Student: The target is 7,8-dihydroneopterin aldolase from Bacteroidota, with this sequence: MNGRIALEGLEFHAYHGVYPHERESGNFFEIDIAVETDFTQGAAHDDLRGTVNYETLFKIVKDEMEKPSKLLETVAEKIVSDVLEMLPPVAIVELKISKLNPPIGGKCKKATILLTRRR

The starting binder is a nanobody, with this sequence: QVQLQESGGGLVQPGGSLRLSCAASGLTFSSGIMSWYRQAPGKERELVATTLVSSGLTQYADSVKGRFTISRDNAKNTVSLQMNSLKPEDTAVYYCNLVPKEYRDYDSYWGQGTQVTVSS

In silico complex, binder last:
Amino acid sequence: MNGRIALEGLEFHAYHGVYPHERESGNFFEIDIAVETDFTQGAAHDDLRGTVNYETLFKIVKDEMEKPSKLLETVAEKIVSDVLEMLPPVAIVELKISKLNPPIGGKCKKATILLTRRR
Amino acid sequence: QVQLQESGGGLVQPGGSLRLSCAASGLTFSSGIMSWYRQAPGKERELVATTLVSSGLTQYADSVKGRFTISRDNAKNTVSLQMNSLKPEDTAVYYCNLVPKEYRDYDSYWGQGTQVTVSS
Repeated sequence: MNGRIALEGLEFHAYHGVYPHERESGNFFEIDIAVETDFTQGAAHDDLRGTVNYETLFKIVKDEMEKPSKLLETVAEKIVSDVLEMLPPVAIVELKISKLNPPIGGKCKKATILLTRRR
Repeated sequence: QVQLQESGGGLVQPGGSLRLSCAASGLTFSSGIMSWYRQAPGKERELVATTLVSSGLTQYADSVKGRFTISRDNAKNTVSLQMNSLKPEDTAVYYCNLVPKEYRDYDSYWGQGTQVTVSS
């Protein structure tokens, strides 16, 4: 039995980006992250050891968002790799990371990276 | 010309309150970021509070959460920082920062700073 656990609409201010003003003053980001795990042991015994802790998943995302990178793809890869390394029950991770009001020379609500990784 | 002017700094006792204001002139914008940073002597500049103009999203440094509130007056291009329960650790020069994302050059603008001193 596989289950999906998600954190949706996570909001961060961070300094990712290639432009000097982005690294100086930052941007807002929105993150959705979902993981697929086998719930069987956790659900059968009402036990957190057999499932993914929401707070741990958030901590992994937060820690990487606090380390500036030039490319959003780099941040996305680090988050996905950390999740798979640090949370052994996770079989699949899906990540959506968006930079709000991106500096592309015109009005734009979001620039988004989508990444899915299977173990 | 974009100009930022901070006001509202001063000397206050621990536990007291101050309200900082930053007025932006020379630019009208509906998207971008307005922020407060601070720098204490011998320390690096740090983000205190920030807001996304278009949506009103906010974020705060952990050290000020629950004590400080950033707000914006859209009609006046003014951002404010309400600082409550002030501590000696909050002593710093506070700077307003604006990144107006409606322009191609993506400039970052800074005010001159206002001193906040928290001392008994």

How does it sit on the target?

Tutor: It has no reliable placement, so there are no contacts to trust at the outset. All the structures and effects on binding here are a structure prediction model's guesses, presumably sensible but not measured. Residues are numbered sequentially along each chain, not by an antibody scheme.

Student: What does L57Q do in the binder's CDR2 loop?

Tutor: It underperforms the starting design in silico. A hydrophobic leucine gives way to a polar amide, but neither version has a dependable pose, so contacts can't explain the loss.

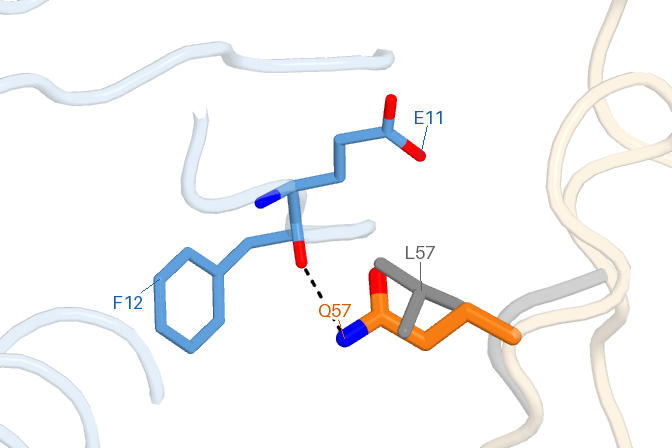
L57Q near target E11 and F12, with the old binder laid onto the new pose; close-ups show the old side chain gray, the new one orange and target residues blue. The close-ups each come from a single predicted structure, whose polar contacts are dashed; the discussion ignores those that don't recur across predictions.

Student: And N97H, at the base of CDR3?

Tutor: The calculation disfavors it. Histidine puts a larger ring in place of a small amide, though where either meets the target is uncertain.

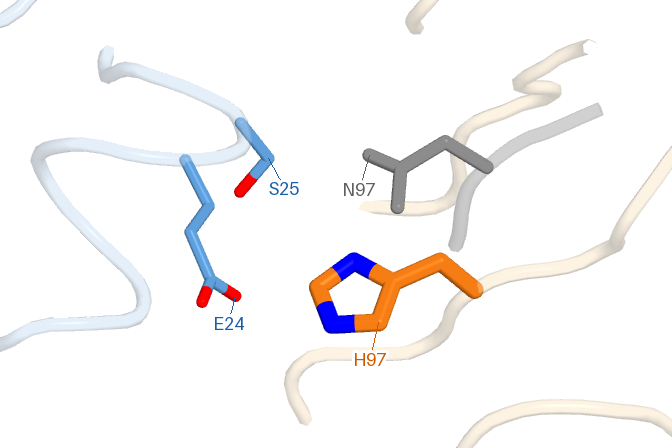
N97H with target E24 and S25.

Student: What about S30L in CDR1?

Tutor: That is expected to be a weaker binder. Trading a small hydroxyl side chain for a greasy one leaves the nanobody without a clear docking position.

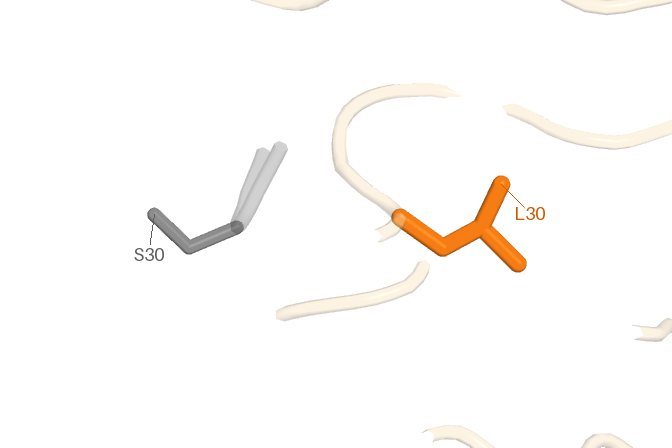
S30L, with the old binder laid onto the new pose and no target residue close enough to draw.

Student: How does L57F fare?

Tutor: It is computed to be unfavorable. Phenylalanine keeps the position hydrophobic while adding a flat ring, so hydrophobicity alone seems not to be enough. The pose stays unresolved.

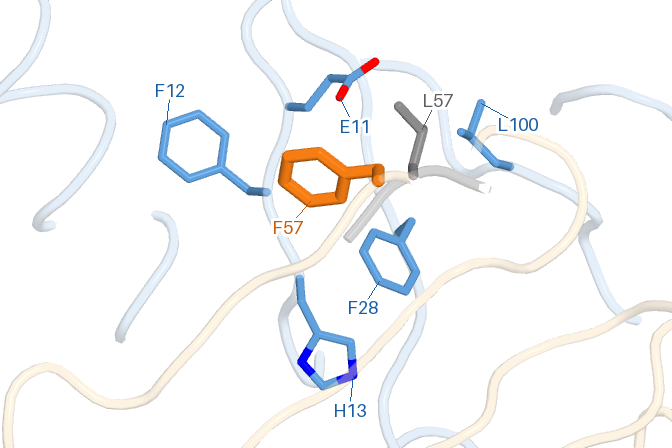
L57F among target E11, F12, H13, F28 and L100.

Student: And S30R?

Tutor: It performs about like the start in silico. The long, positively charged arginine brings no trustworthy placement, and it isn't kept.

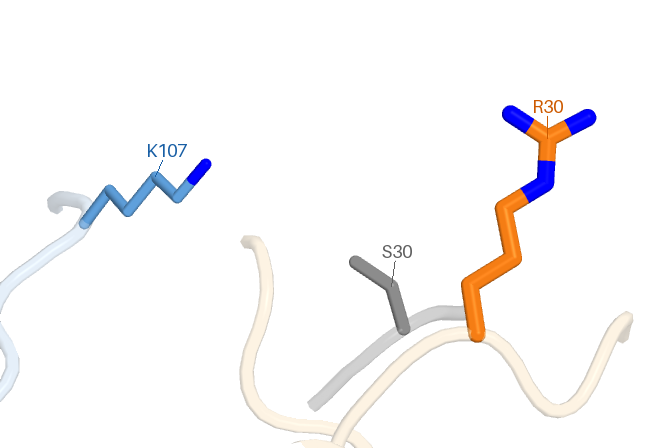
S30R with target K107.

Student: What happens with Y106S in CDR3?

Tutor: The modelled interaction is essentially unchanged. That suggests the aromatic ring contributes little in this unsettled design. Tyrosine stays.

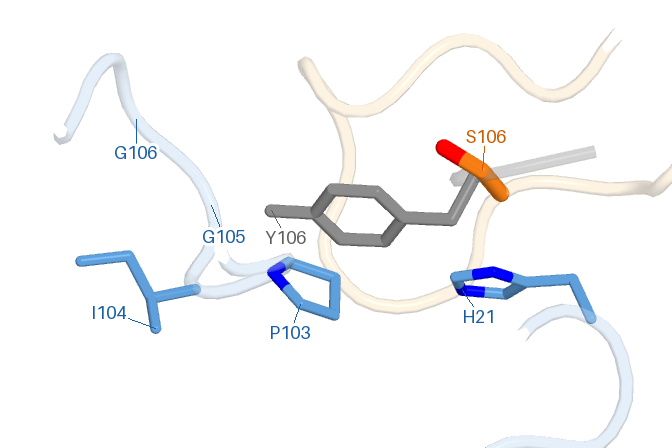
Y106S near target H21 and P103 through G106.

Student: And Y106D, at the same position?

Tutor: The modelled interaction gets weaker. Serine and aspartate both remove the ring, so the negative charge may be the liability, but there is no firm pose to check that against.

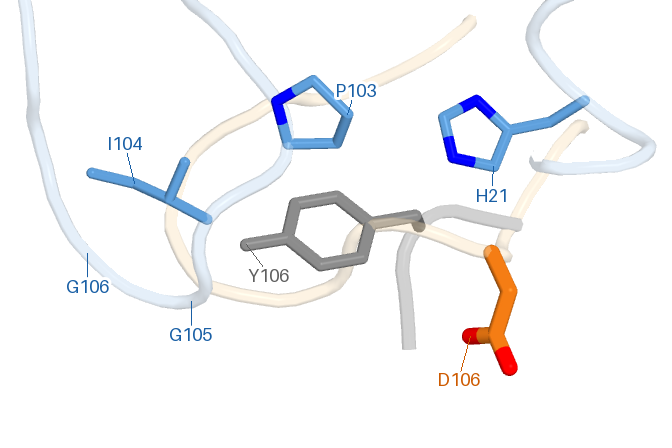
Y106D near target H21 and P103 through G106.

Student: What about L52P/E102G, in CDR2 and CDR3?

Tutor: The pair underperforms in silico. Proline restricts the backbone, while glycine loosens it and here removes a charge. The placement is still uncertain, and neither substitution can be blamed individually.

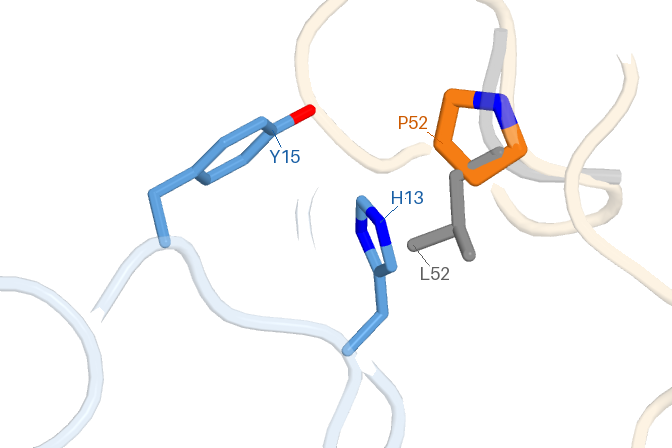
L52P with target H13 and Y15, the old binder laid onto the new pose.

Student: How does L57A compare with the start?

Tutor: It is disfavored by the calculation, again without a reliable pose. Polar, aromatic and now small replacements all fall short, which suggests that leucine's size and shape matter.

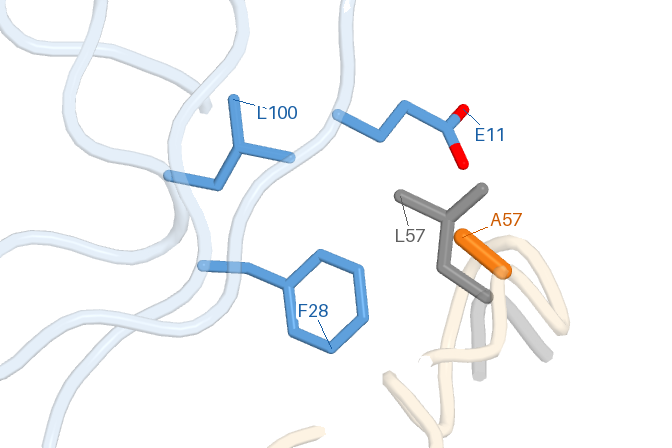
L57A with target E11, F28 and L100.

Student: What does G32L do in CDR1?

Tutor: It outperforms the start in silico and becomes the current lead. The nanobody now takes a defined pose, with its L32 resting against N101 in a target loop. Glycine has no side chain to offer there. Leucine plausibly supplies a packing surface, and it may also make CDR1 less flexible.

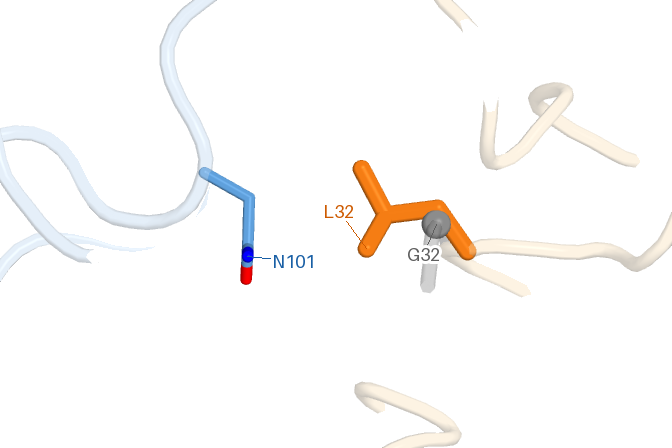
G32L with target N101.

Student: With L32 in place, what about S30T?

Tutor: The calculation is indifferent, so serine stays. Neither serine nor the slightly bulkier threonine holds a lasting contact with the target, so the extra methyl group apparently has nothing to engage.

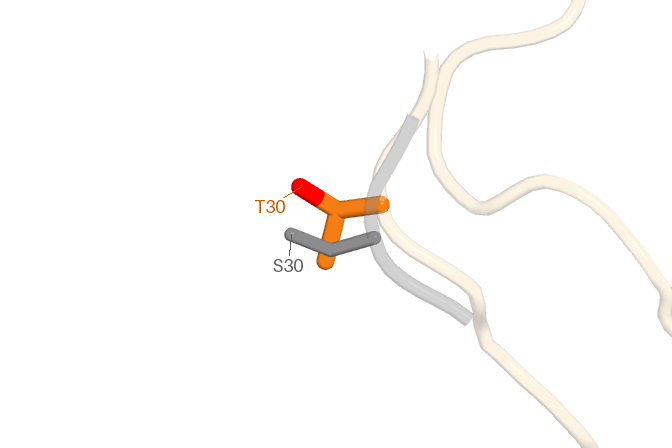
S30T, with no target residue close enough to draw.

Student: And Y103F in CDR3?

Tutor: It is expected to bind about as well as the current lead, and isn't adopted. The binder's Y103 lies against target H21, P102 and P103 and hydrogen-bonds to the backbone of target N101. Phenylalanine, lacking the hydroxyl, keeps only the H21 and P103 contacts, and binder Q59 also loses its packing against target F12. That hydrogen bond seems to add little net benefit, perhaps because both partners can bond to water instead.

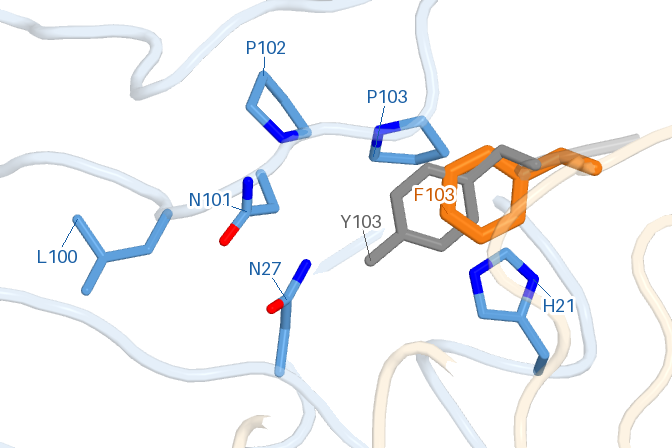
Y103F with target H21, N27 and L100 through P103.

Student: What comes of I33V/T50L, in CDR1 and CDR2?

Tutor: The modelled interaction gets much weaker. In the current lead, binder I33 and T50 both press on target F28, and T50 also meets target H13. The variant loses its defined pose. Valine could leave a gap against these strand residues, or leucine could crowd them, but the pair doesn't separate those possibilities.

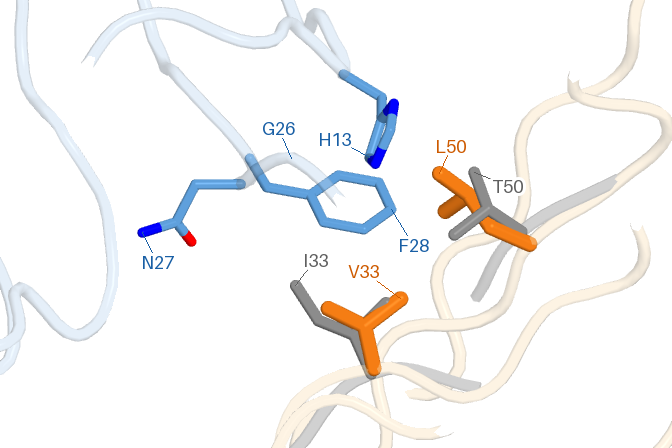
I33V/T50L laid onto the earlier design's pose, with target H13, G26, N27 and F28.

Student: And I33S alone?

Tutor: It is strongly disfavored by the calculation. Isoleucine's hydrocarbon covers part of target F28, and with serine the binder no longer docks convincingly. A short polar side chain is probably a poor partner for that aromatic ring. So position 33 matters on its own, although this doesn't show that valine causes the previous loss.

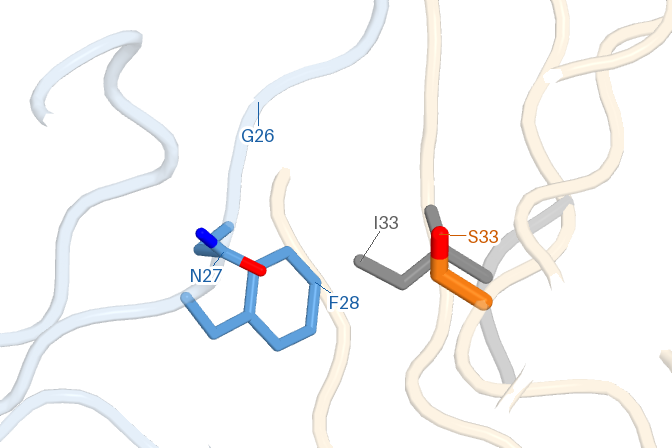
I33S with target G26, N27 and F28.

Student: What about L32Y?

Tutor: It underperforms the current lead by a wide margin in silico. Leucine's packing on target N101 gives way to an uncertain placement. Since leucine also does better than glycine, the likely preference is for a medium aliphatic side chain, with tyrosine's rigid ring too large or awkwardly shaped.

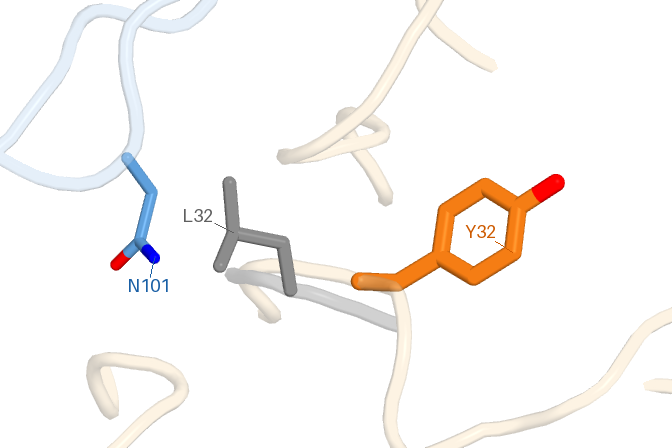
L32Y laid onto the earlier design's pose, with target N101.

Student: How does S54D/Y106R, in CDR2 and CDR3, turn out?

Tutor: It is expected to be a stronger binder, and both substitutions join G32L in the current lead. Binder Y106 only grazes target H21, whereas R106 packs against that helix residue and makes a backbone hydrogen bond with it. At binder position 54, serine brushes target N101, and aspartate has no persistent contact. The contacts point toward arginine, whose long, flexible chain can lie along a ring, but no variant isolates it, so the gain belongs to the pair.

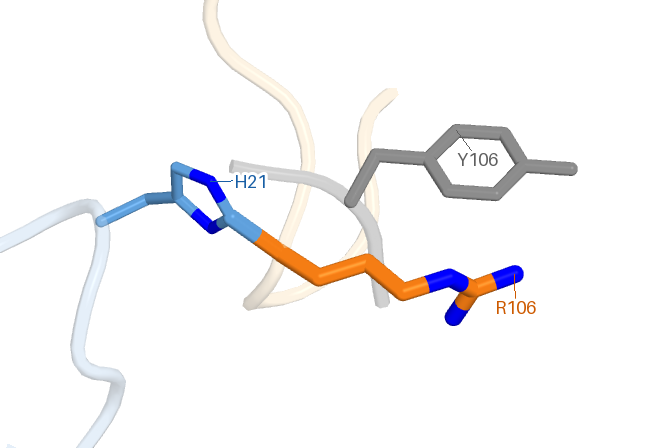
Y106R with target H21.

Student: What does L52Y do in CDR2?

Tutor: It is computed to be highly unfavorable, so leucine stays. Binder L52 nestles against target F28 and L100, two hydrophobic strand residues, and with tyrosine no dependable pose remains. A longer ring with a polar tip may not fit that patch.

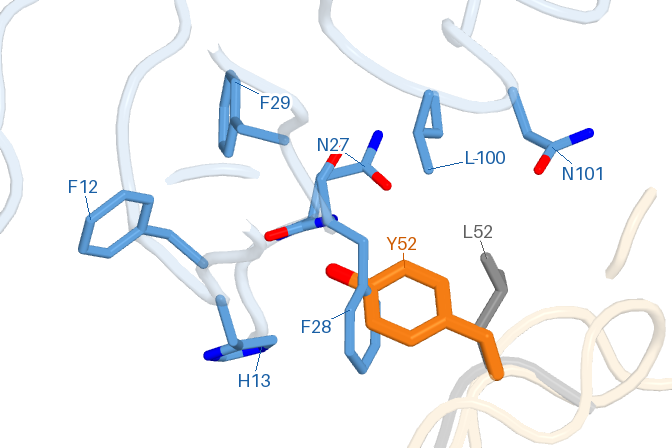
L52Y laid onto the earlier design's pose, with target residues including H13, F28 and L100.

Student: And K101D in CDR3?

Tutor: The calculation favors it, and it is carried into the current lead. Binder K101 has no stable partner, while D101 lightly touches target K107. Reversing the charge may replace repulsion with attraction, though the contact falls short of a salt bridge. Other contacts shift too. Binder Y103 gains a backbone-to-backbone hydrogen bond with target G105 and packs on G106, and binder R106 gains a hydrogen bond to the backbone of target N101. Meanwhile, binder L52 loses its contact with target L100. The benefit may therefore come partly from how CDR3 settles along the target loop.

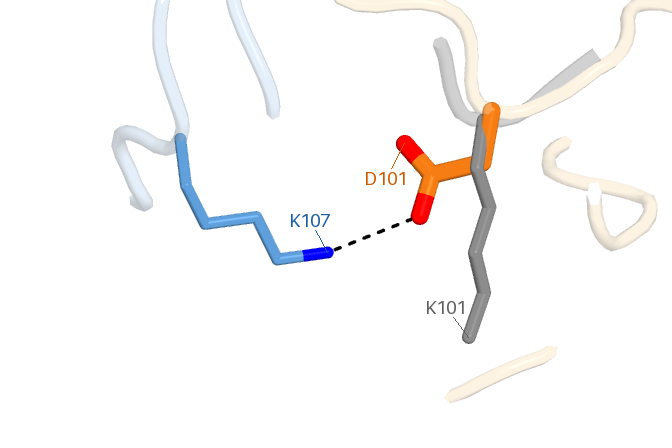
K101D with target K107.

Student: Which design comes out best overall?

Tutor: The one carrying G32L/S54D/K101D/Y106R, with this sequence: QVQLQESGGGLVQPGGSLRLSCAASGLTFSSLIMSWYRQAPGKERELVATTLVDSGLTQYADSVKGRFTISRDNAKNTVSLQMNSLKPEDTAVYYCNLVPDEYRDRDSYWGQGTQVTVSS

It far outperforms the start in silico, although its interface is predicted with only moderate confidence.

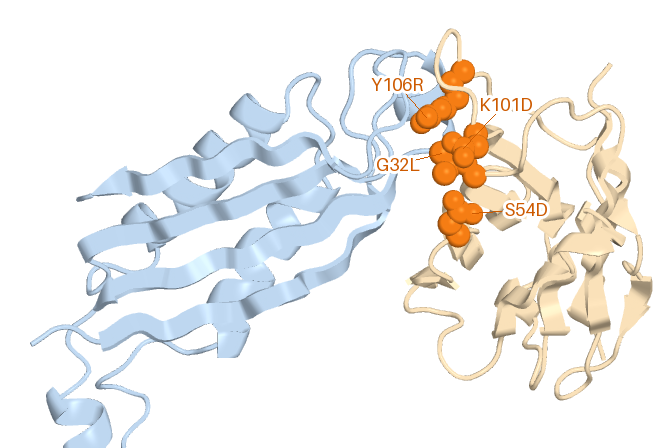
The whole final complex, with the target pale blue, the binder pale orange and the side chains that differ from the start as orange spheres.

Student: So what does this target want from a binder?

Tutor: The predictions favor closely fitted packing around target F28, supplied by the binder's I33, T50, L52 and L57, all modest in size and mostly aliphatic. Binder L32 adds similar packing against target N101.

In CDR3, they favor aspartate over lysine at 101, near target K107, and arginine at 106, against target H21 and P103, though the arginine's support comes only together with S54D. Binder Y103 lies along target G105 through K107, and its hydroxyl appears dispensable in the earlier lead where it is removed.

The modelled interface also extends further. Binder Y37 hydrogen-bonds to target Y15, binder L47 and Q59 meet target H13, and binder D62 forms a salt bridge with target K62. The binder's N97, S108 and W110 share hydrogen bonds to target E24 and S25. Of these binder positions only 97 is varied, so the others' importance is untested.

The predictions argue most strongly against tyrosine at binder position 32 or 52, serine at 33, and the I33V/T50L pair. Replacements of L57, along with S30L, N97H, Y106D and L52P/E102G, are also disfavored, though in a design without a settled pose. Overall, they favor medium aliphatic side chains at the packing positions, neither shrunk nor enlarged to aromatics, and a CDR3 that complements the target loop's charge and bonds to its backbone.